A glutamate near the end of a helix stood out in the site on the target, a DUF982 domain-containing protein from Rhizobiaceae: it met two loops of the starting nanobody at once. All structures and effects described here were computed rather than measured, by predicting each complex and scoring its interface.

Target sequence: MSKWKTPVELTLDSTNHQTVHGPYAAAMLLMISWPTQNGKERERAERMCLKAVNERIDAADAREAFLSAIEEAGLTLESRGTDPLAA

Starting nanobody: EVQLVESGGGLVQPGGSLRLSCVGSGRTGNILYMGWYRQAPGQEPEFLARIGRSGNIQYADSVKGRFTISRDLAKSTVYLQMDYLKPEDTAVYYCNALLMSTVEQAWGQGTQVTVSS

This is the structural model for those sequences.
């Protein structure tokens, strides 16, 4: 099963943090737990993630689609790296 | 990779306005969203606003109605219009961007905003 080398970490609501390791888990979130139903990026991400599960496309392309769906939904992405403002 | 440069900070009296600009350069197609944070001395950083590739805009409650984020896609530039400024808005204002490839933030150098009579 395809996995992402770097998982995607997001917050679905103030207390619901998710670590998504690959396109299968992403597809499940998009279909079952997503806060929006009709977003174009959500629909595209669902299709791309399912294609990646079936190895029809590169898992990295599905990851980018998933990130775009997260941005479209206004969800918080947890980020890595040095942050000069770090709390 | 991606470089961010802020401008537009300065000294302004209470009730005044400032417009901050942040110009992105480099691999700007890798930007998922751009936005603004601020930090006053001895305080934790505060999220202010962001605008994403989809055009989705978010504001912190503390600045909603007073601050407006906008962008010029052709110039890879975001703006923060700040109206009705108060002494409490005094801080260093930072532009940031979330990079799609790594899910890491890129930061500008910061621009000082001082609201004082």
């Amino acid at each position: 099963m395809s996995k992402w080398k770097t998982p995607v970490e997001l917050t679905l609501d103030s207390t619901n943090h998710q670590t998504v390791h690959g396109p299968y888990a992403a597809a499940m979130l998009l279909m079952i737990s997503w806060p929006t139903q009709n977003g174009k990026e959500r629909e595209r991400a669902e299709r791309m993630c399912l294609k990646a599960v079936n190895e029809r496309i590169d898992a990295a392309d599905a990851r980018e689609a998933f990130l775009s769906a997260i941005e479209e939904a206004g969800l918080t992405l947890e980020s890595r790296g040095t942050d000069p403002l770090a709390a | 990779e991606v470089q961010l440069v802020e401008s537009g900070g300065g000294l302004v009296q209470p009730g005044g306005s400032l417009r901050l600009s942040c110009v992105g350069s480099g691999r700007t197609g890798n930007i998922l969203y751009m936005g603004w944070y601020r930090q006053a001395p001895g305080q934790e950083p505060e999220f202010l606003a962001r605008i994403g590739r989809s055009g989705n805009i978010q504001y912190a409650d503390s600045v909603k109605g007073r601050f407006t984020i906008s962008r010029d896609l052709a110039k890879s530039t975001v703006y923060l219009q700040m109206d009705y400024l108060k002494p409490e808005d005094t801080a260093v204002y930072y532009c940031n961007a979330l990079l799609m490839s790594t899910v890491e933030q890129a930061w500008g150098q910061g621009t000082q905003v001082t609201v004082s009579s």

Numbering is sequential along each chain and follows no antibody scheme. That glutamate, Glu71, lay against the binder's Leu32 in CDR1 and hydrogen-bonded to Ser54 in CDR2. CDR3 covered target Arg63, Leu67 and the loop around Ser79, while the framework met target Asp83 to Leu85. This design served as the first lead, and every change was made to the binder.

The first round changed Ser54 to Tyr and was inferior by the score. Serine had bonded to target Glu71 through both backbone and side chain, whereas the variant could not be placed confidently. A bulky ring probably cannot hold its hydroxyl where serine did.

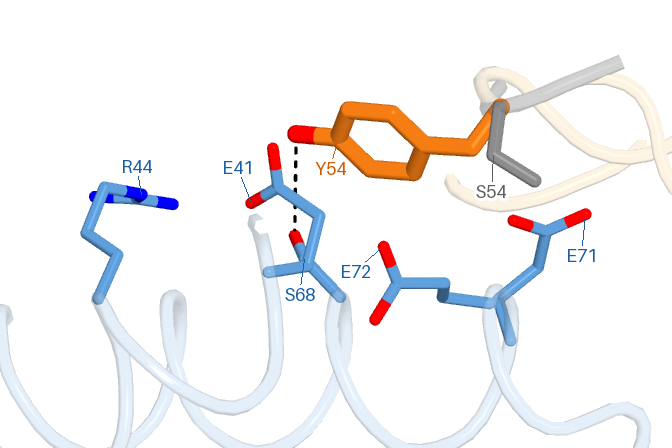
Ser54 to Tyr is shown near target Ser68, Glu71 and Glu72, with the old side chain gray, the new one orange and target residues blue. These views use one predicted model apiece and draw its polar contacts as dashes; the text follows the consensus of the predictions, so the two can differ.

In round two, Arg53 to Gln in CDR2 left the score essentially unchanged. Arginine had only grazed target Glu71. Glutamine gained a hydrogen bond to target Ser68, but binder Asn56 lost one to the Glu72 backbone, perhaps an even trade. The starting design stayed.

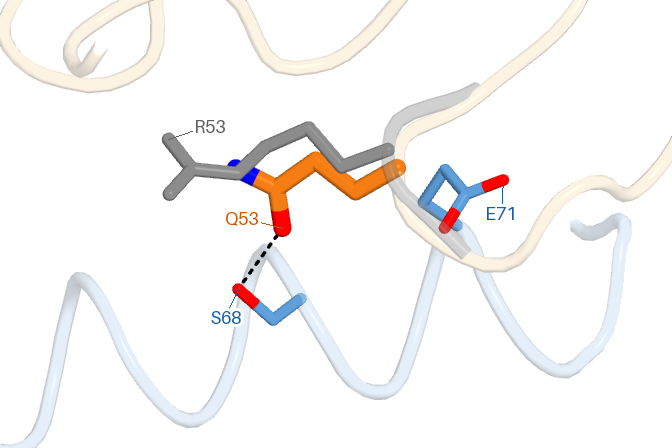
Arg53 to Gln appears beside target Ser68 and Glu71.

Round three combined Ser101 to Gln with Glu104 to Asp in CDR3, for an inferior score. The serine backbone had bonded to target Arg63, and the glutamate had rested against target Arg80. Aspartate may have been too short, but no reliable arrangement emerged to show this.

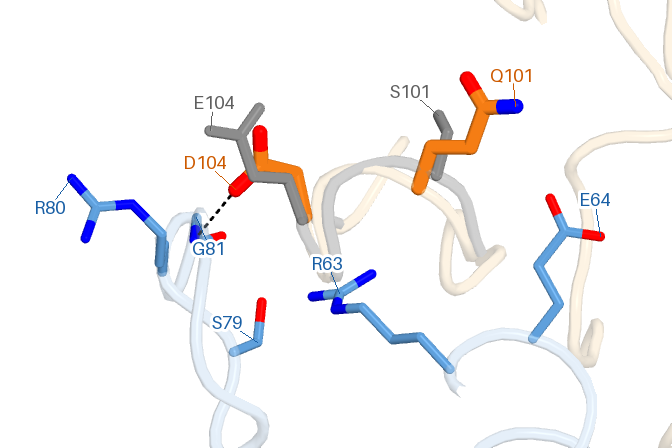
Ser101 to Gln and Glu104 to Asp are drawn with target Arg63, Glu64 and Arg80.

Arg53 to Leu and, in CDR3, Gln105 to Leu were likewise inferior in round four. Arg53 had made little contact, but Gln105 had formed a hydrogen bond to target Ser79 that a leucine side chain cannot supply. The new geometry was uncertain.

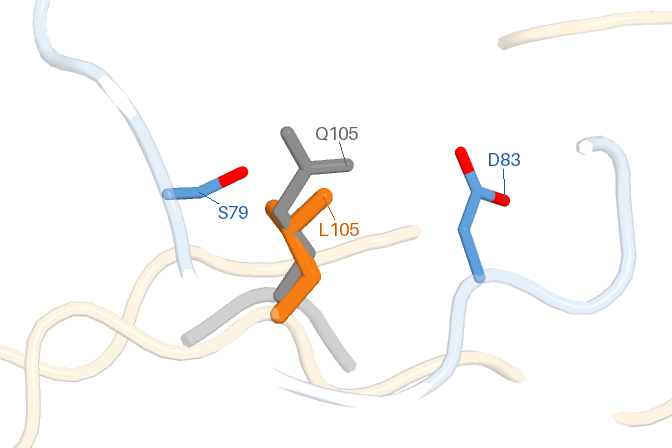
Gln105 to Leu is shown with target Ser79 and Asp83.

Round five, Ser101 to Thr with Val103 to Thr in CDR3, was superior by the score and became the current lead. Position 101 gave up its backbone bond to target Arg63, and position 103 its backbone pairing with target Arg80. Thr103 instead hydrogen-bonded to Arg63 while still touching Leu67. Threonine, shaped like valine but bearing a hydroxyl, plausibly suits this boundary between charged and apolar surface, though neither change was tested alone. Elsewhere, the binder's Arg53 backbone bonded to Glu71, and framework contacts shifted from target Leu85 toward Pro84.

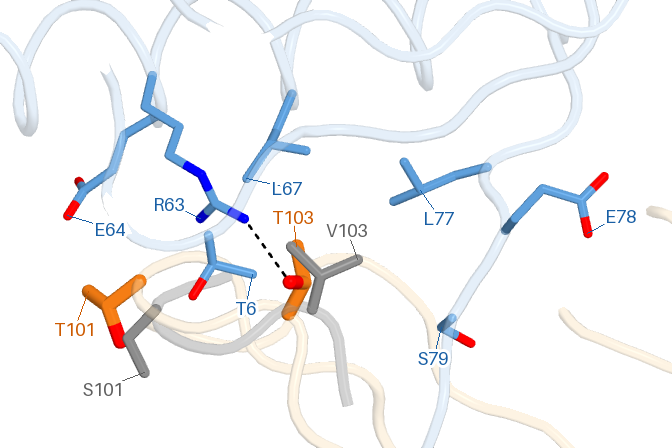
Ser101 to Thr and Val103 to Thr appear with target Arg63, Glu64 and Leu67.

In round six, Gln58 to Lys in CDR2 with Gln105 to Asp proved far inferior. Both glutamines had only skimmed the target loop, near Leu75 and Ser79 respectively. With no dependable placement for the variant, those light contacts left the large drop unexplained.

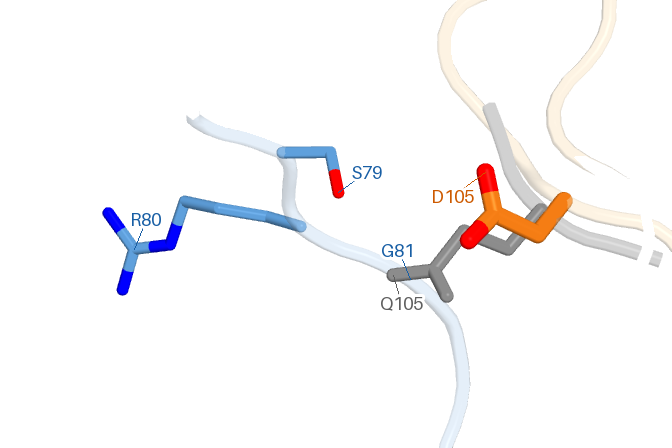
Gln105 to Asp is overlaid on the earlier design's pose, beside target Ser79, Arg80 and Gly81.

Round seven paired Arg50 to His in CDR2 with Thr103 to Arg, and its score was also far inferior. Arg50 had merely brushed target Thr76 and Leu77. The model was unreliable, but an arginine at 103 might have crowded and repelled target Arg63, the threonine's former partner.

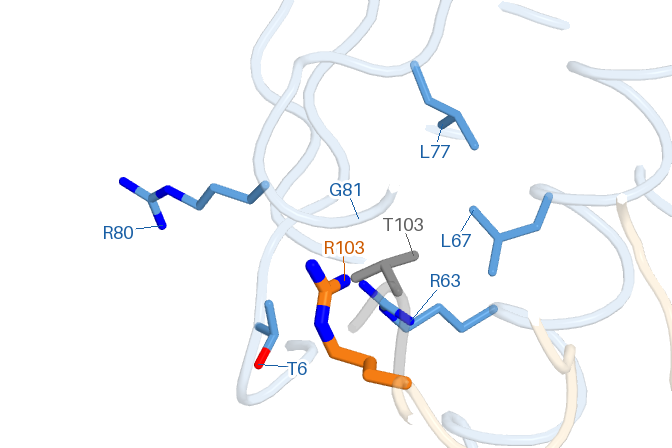
Thr103 to Arg is shown with target Arg63, Leu67 and Arg80.

Arg53 to Thr with Thr103 to Pro gave a far inferior design in round eight. The original residues had bonded to target Glu71 and Arg63 respectively, and the variant found no convincing position. Proline lacks a hydroxyl and constrains the backbone, either of which could have contributed.

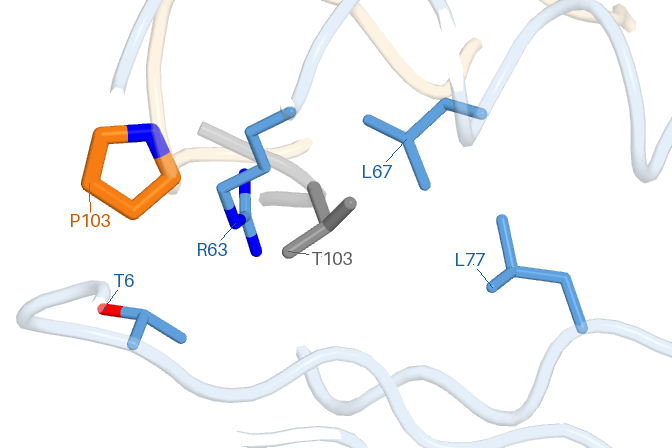
Thr103 to Pro is laid onto the earlier design's pose, near target Arg63, Leu67 and Leu77.

Round nine changed Gln105 to His, which was superior by the score and was carried forward. Glutamine had by then kept only faint contact with the target loop. Histidine hydrogen-bonded to Ser79 and lay against Ser79, Gly81 and Thr82, suggesting that a flat, polar ring fitted this stretch well. Binder Trp107 also gained a bond to the Gly81 backbone, although Arg53 lost its bond to Glu71.

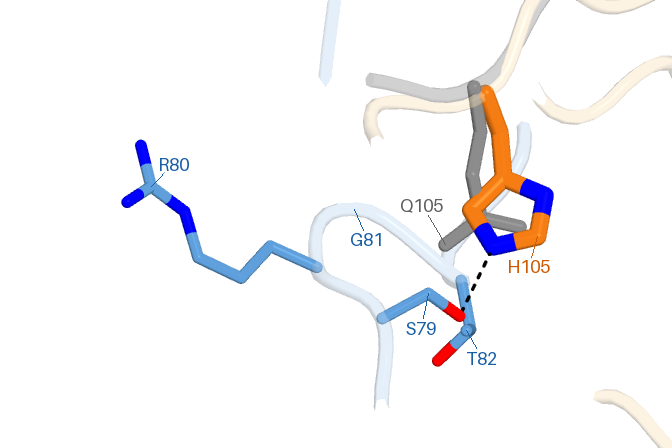
Gln105 to His appears alongside target Ser79, Arg80, Gly81 and Thr82.

For round ten, Leu32 to Thr in CDR1 and Asn56 to Tyr in CDR2 were together far inferior. Leucine had covered target Leu67 and Glu71, and asparagine had bonded to the backbone of Glu71 and Glu72. Lost apolar contact or added bulk may explain why no trustworthy complex emerged.

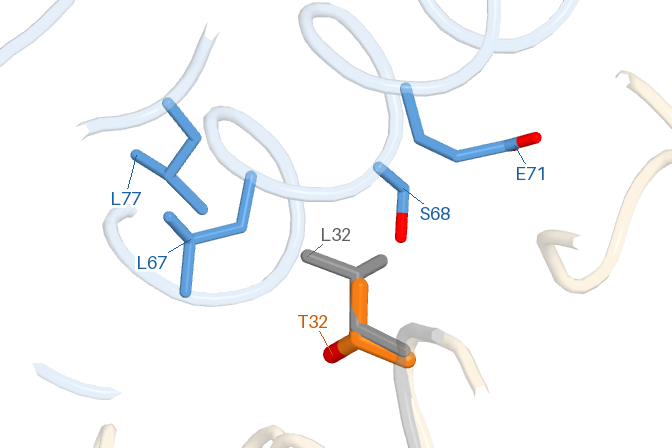
Leu32 to Thr is superimposed on the earlier design's pose, with target Leu67, Glu71 and Leu77.

Gly52 to Ser in CDR2 with Glu104 to Arg, in round eleven, was far inferior too. The original residues had lightly touched target Glu71 and Arg80 respectively, and the variant's placement was doubtful. Serine may have lacked room, or arginine may have been repelled by Arg80.

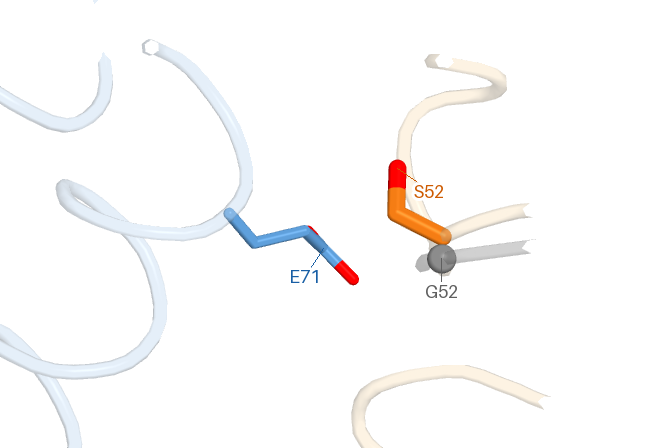
Gly52 to Ser is drawn next to target Glu71.

Round twelve introduced Leu32 to Val and Arg50 to Ser, with a far inferior result. Arg50 had scarcely reached target Leu77, while Leu32 had sat against the helix. No firm geometry was predicted, but valine, like threonine, may have been too short to reach target Leu67.

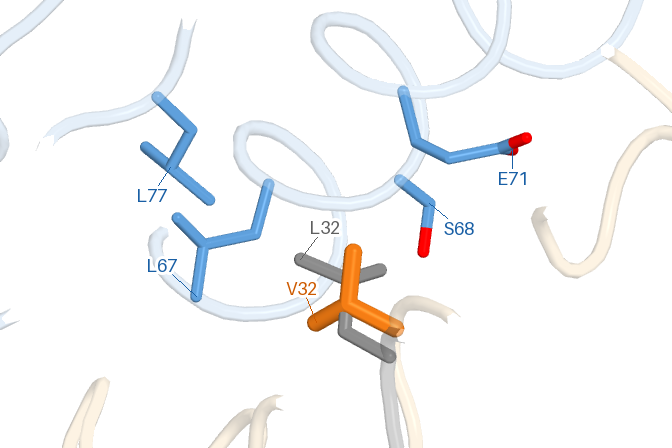
Leu32 to Val is shown near target Leu67, Glu71 and Leu77.

In round thirteen, Gln58 to Pro with Thr101 to Val was far inferior to the current lead. Position 58 had no consistent contact before or after, and Val101 turned a light touch on target Arg63 into a backbone hydrogen bond. Among other shifts, binder Asn56 lost its bond to the Glu71 backbone. Proline may have distorted CDR2, but the contacts hardly explained so large a fall.

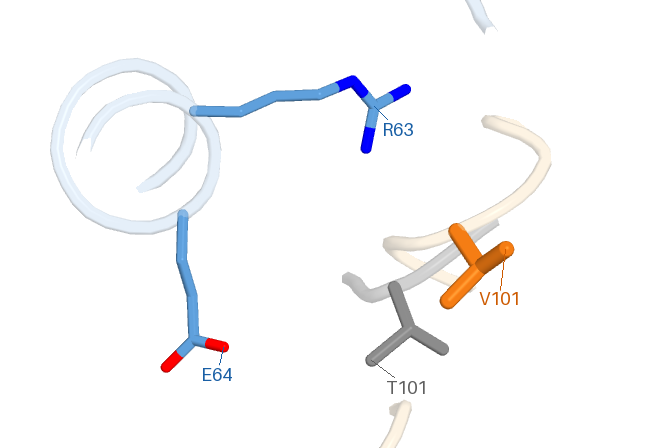
Thr101 to Val appears with target Arg63 and Glu64.

Round fourteen tested Arg53 to Tyr alone, and the score was far inferior. Arginine had only skirted target Ser68 and Glu71, whereas tyrosine reached target Glu41 and bonded through its backbone to Glu71. Binder Tyr33 and His105, however, lost packing against Glu71 and Ser79 respectively. Accommodating the ring may have cost more than the new contacts repaid.

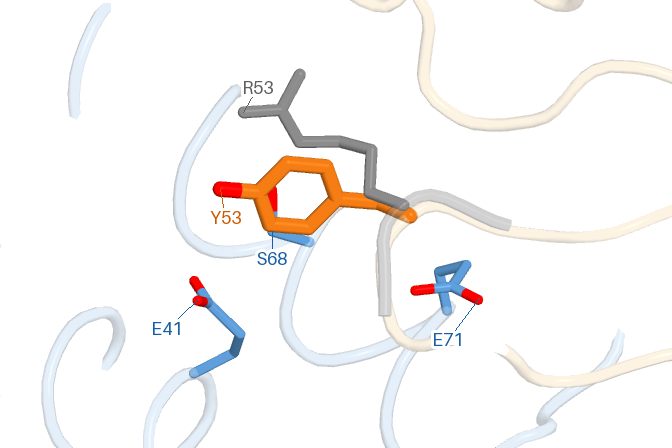
Arg53 to Tyr is drawn among target Glu41, Ser68 and Glu71.

Asn56 to Arg with Met100 to Leu in CDR3 was superior in round fifteen and became the current lead. Arg56 kept the bond to the target's Glu72 backbone, lost that to Glu71 and leaned on Gly74. Where methionine had made a backbone bond to target Arg63, leucine nestled against Glu64 and Leu67. Better apolar packing on the helix is a plausible cause, but the two changes were not separated.

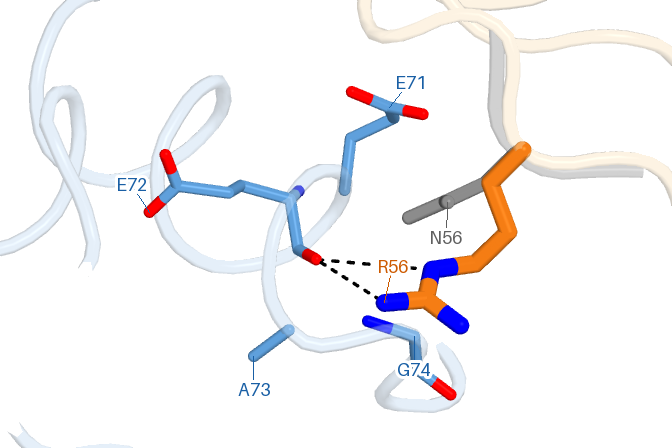
Asn56 to Arg is shown beside target Glu71, Glu72, Ala73 and Gly74.

Round sixteen combined Arg53 to Gln with Arg56 to Ser; the pair was superior by the score, and both were kept. Gln53 replaced a glancing contact with a backbone bond to target Glu71. Ser56 left Glu72 and Gly74 to bond with both the side chain and backbone of Glu71, its small size perhaps letting CDR2 settle closer. Binder Tyr33 and Arg50 also engaged target Leu77, while Trp107 lost its bond to Gly81. Since Gln53 alone had earlier been neutral, any benefit from it probably depended on context.

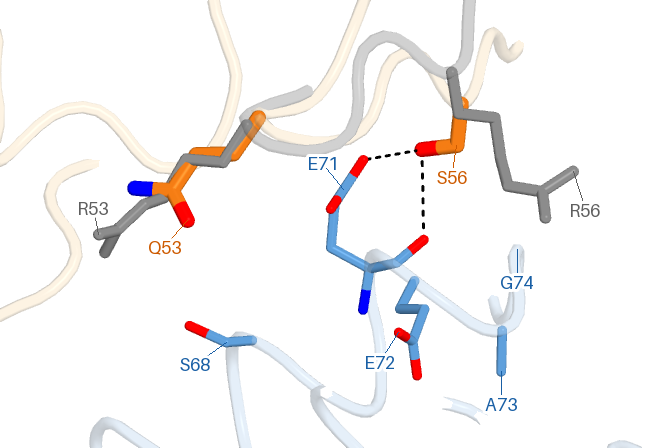
Arg53 to Gln and Arg56 to Ser appear with target Ser68, Glu71 and Glu72.

In round seventeen, Gly55 to Tyr with Ser56 to Asn in CDR2 scored about level with the current lead and was not adopted. Tyrosine, like glycine, hardly met target Glu71. Asparagine lost serine's bond between side chains but reached the Glu72 backbone, and binder Gln53 bonded to target Ser68, apparently a balanced exchange.

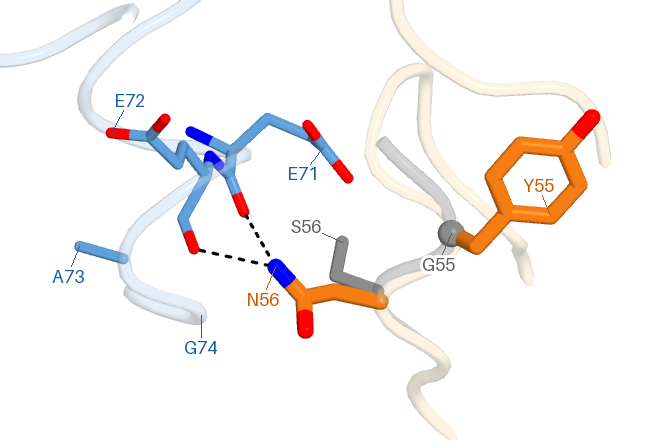
Gly55 to Tyr and Ser56 to Asn are drawn with target Glu71, Glu72 and Gly74.

The best design was therefore that of round sixteen, far superior to the start by the score and with a confidently predicted interface. It carried Arg53 to Gln, Asn56 to Ser, Met100 to Leu, Ser101 to Thr, Val103 to Thr and Gln105 to His.

Final nanobody: EVQLVESGGGLVQPGGSLRLSCVGSGRTGNILYMGWYRQAPGQEPEFLARIGQSGSIQYADSVKGRFTISRDLAKSTVYLQMDYLKPEDTAVYYCNALLLTTTEHAWGQGTQVTVSS

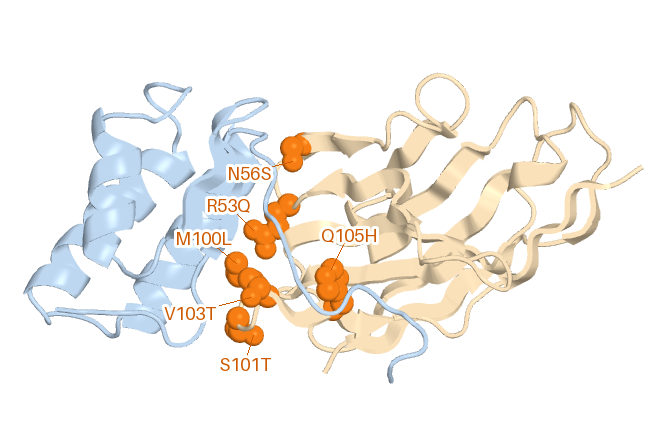
The final complex is shown with the target pale blue, the binder pale orange and side chains differing from the start as orange spheres.

The predictions favored a binder that surrounded target Glu71 with hydrogen bonds from the CDR2 backbone and small polar side chains at 54 and 56. They favored leucines at 32 and 100 over target Leu67, threonine at 103 beside target Arg63, and histidine at 105 along target Ser79 to Thr82. Binder Tyr33, Arg50 and Leu98 held target Leu77, while framework residues, including Trp107, cradled target Thr82 to Pro84. The clearest changes to avoid were tyrosines at 53 and 54. On the weaker evidence of paired changes, the predictions also disfavored shorter side chains at 32, proline at 58 or 103, arginine at 103 or 104, leucine or aspartate at 105, and replacement of Arg50.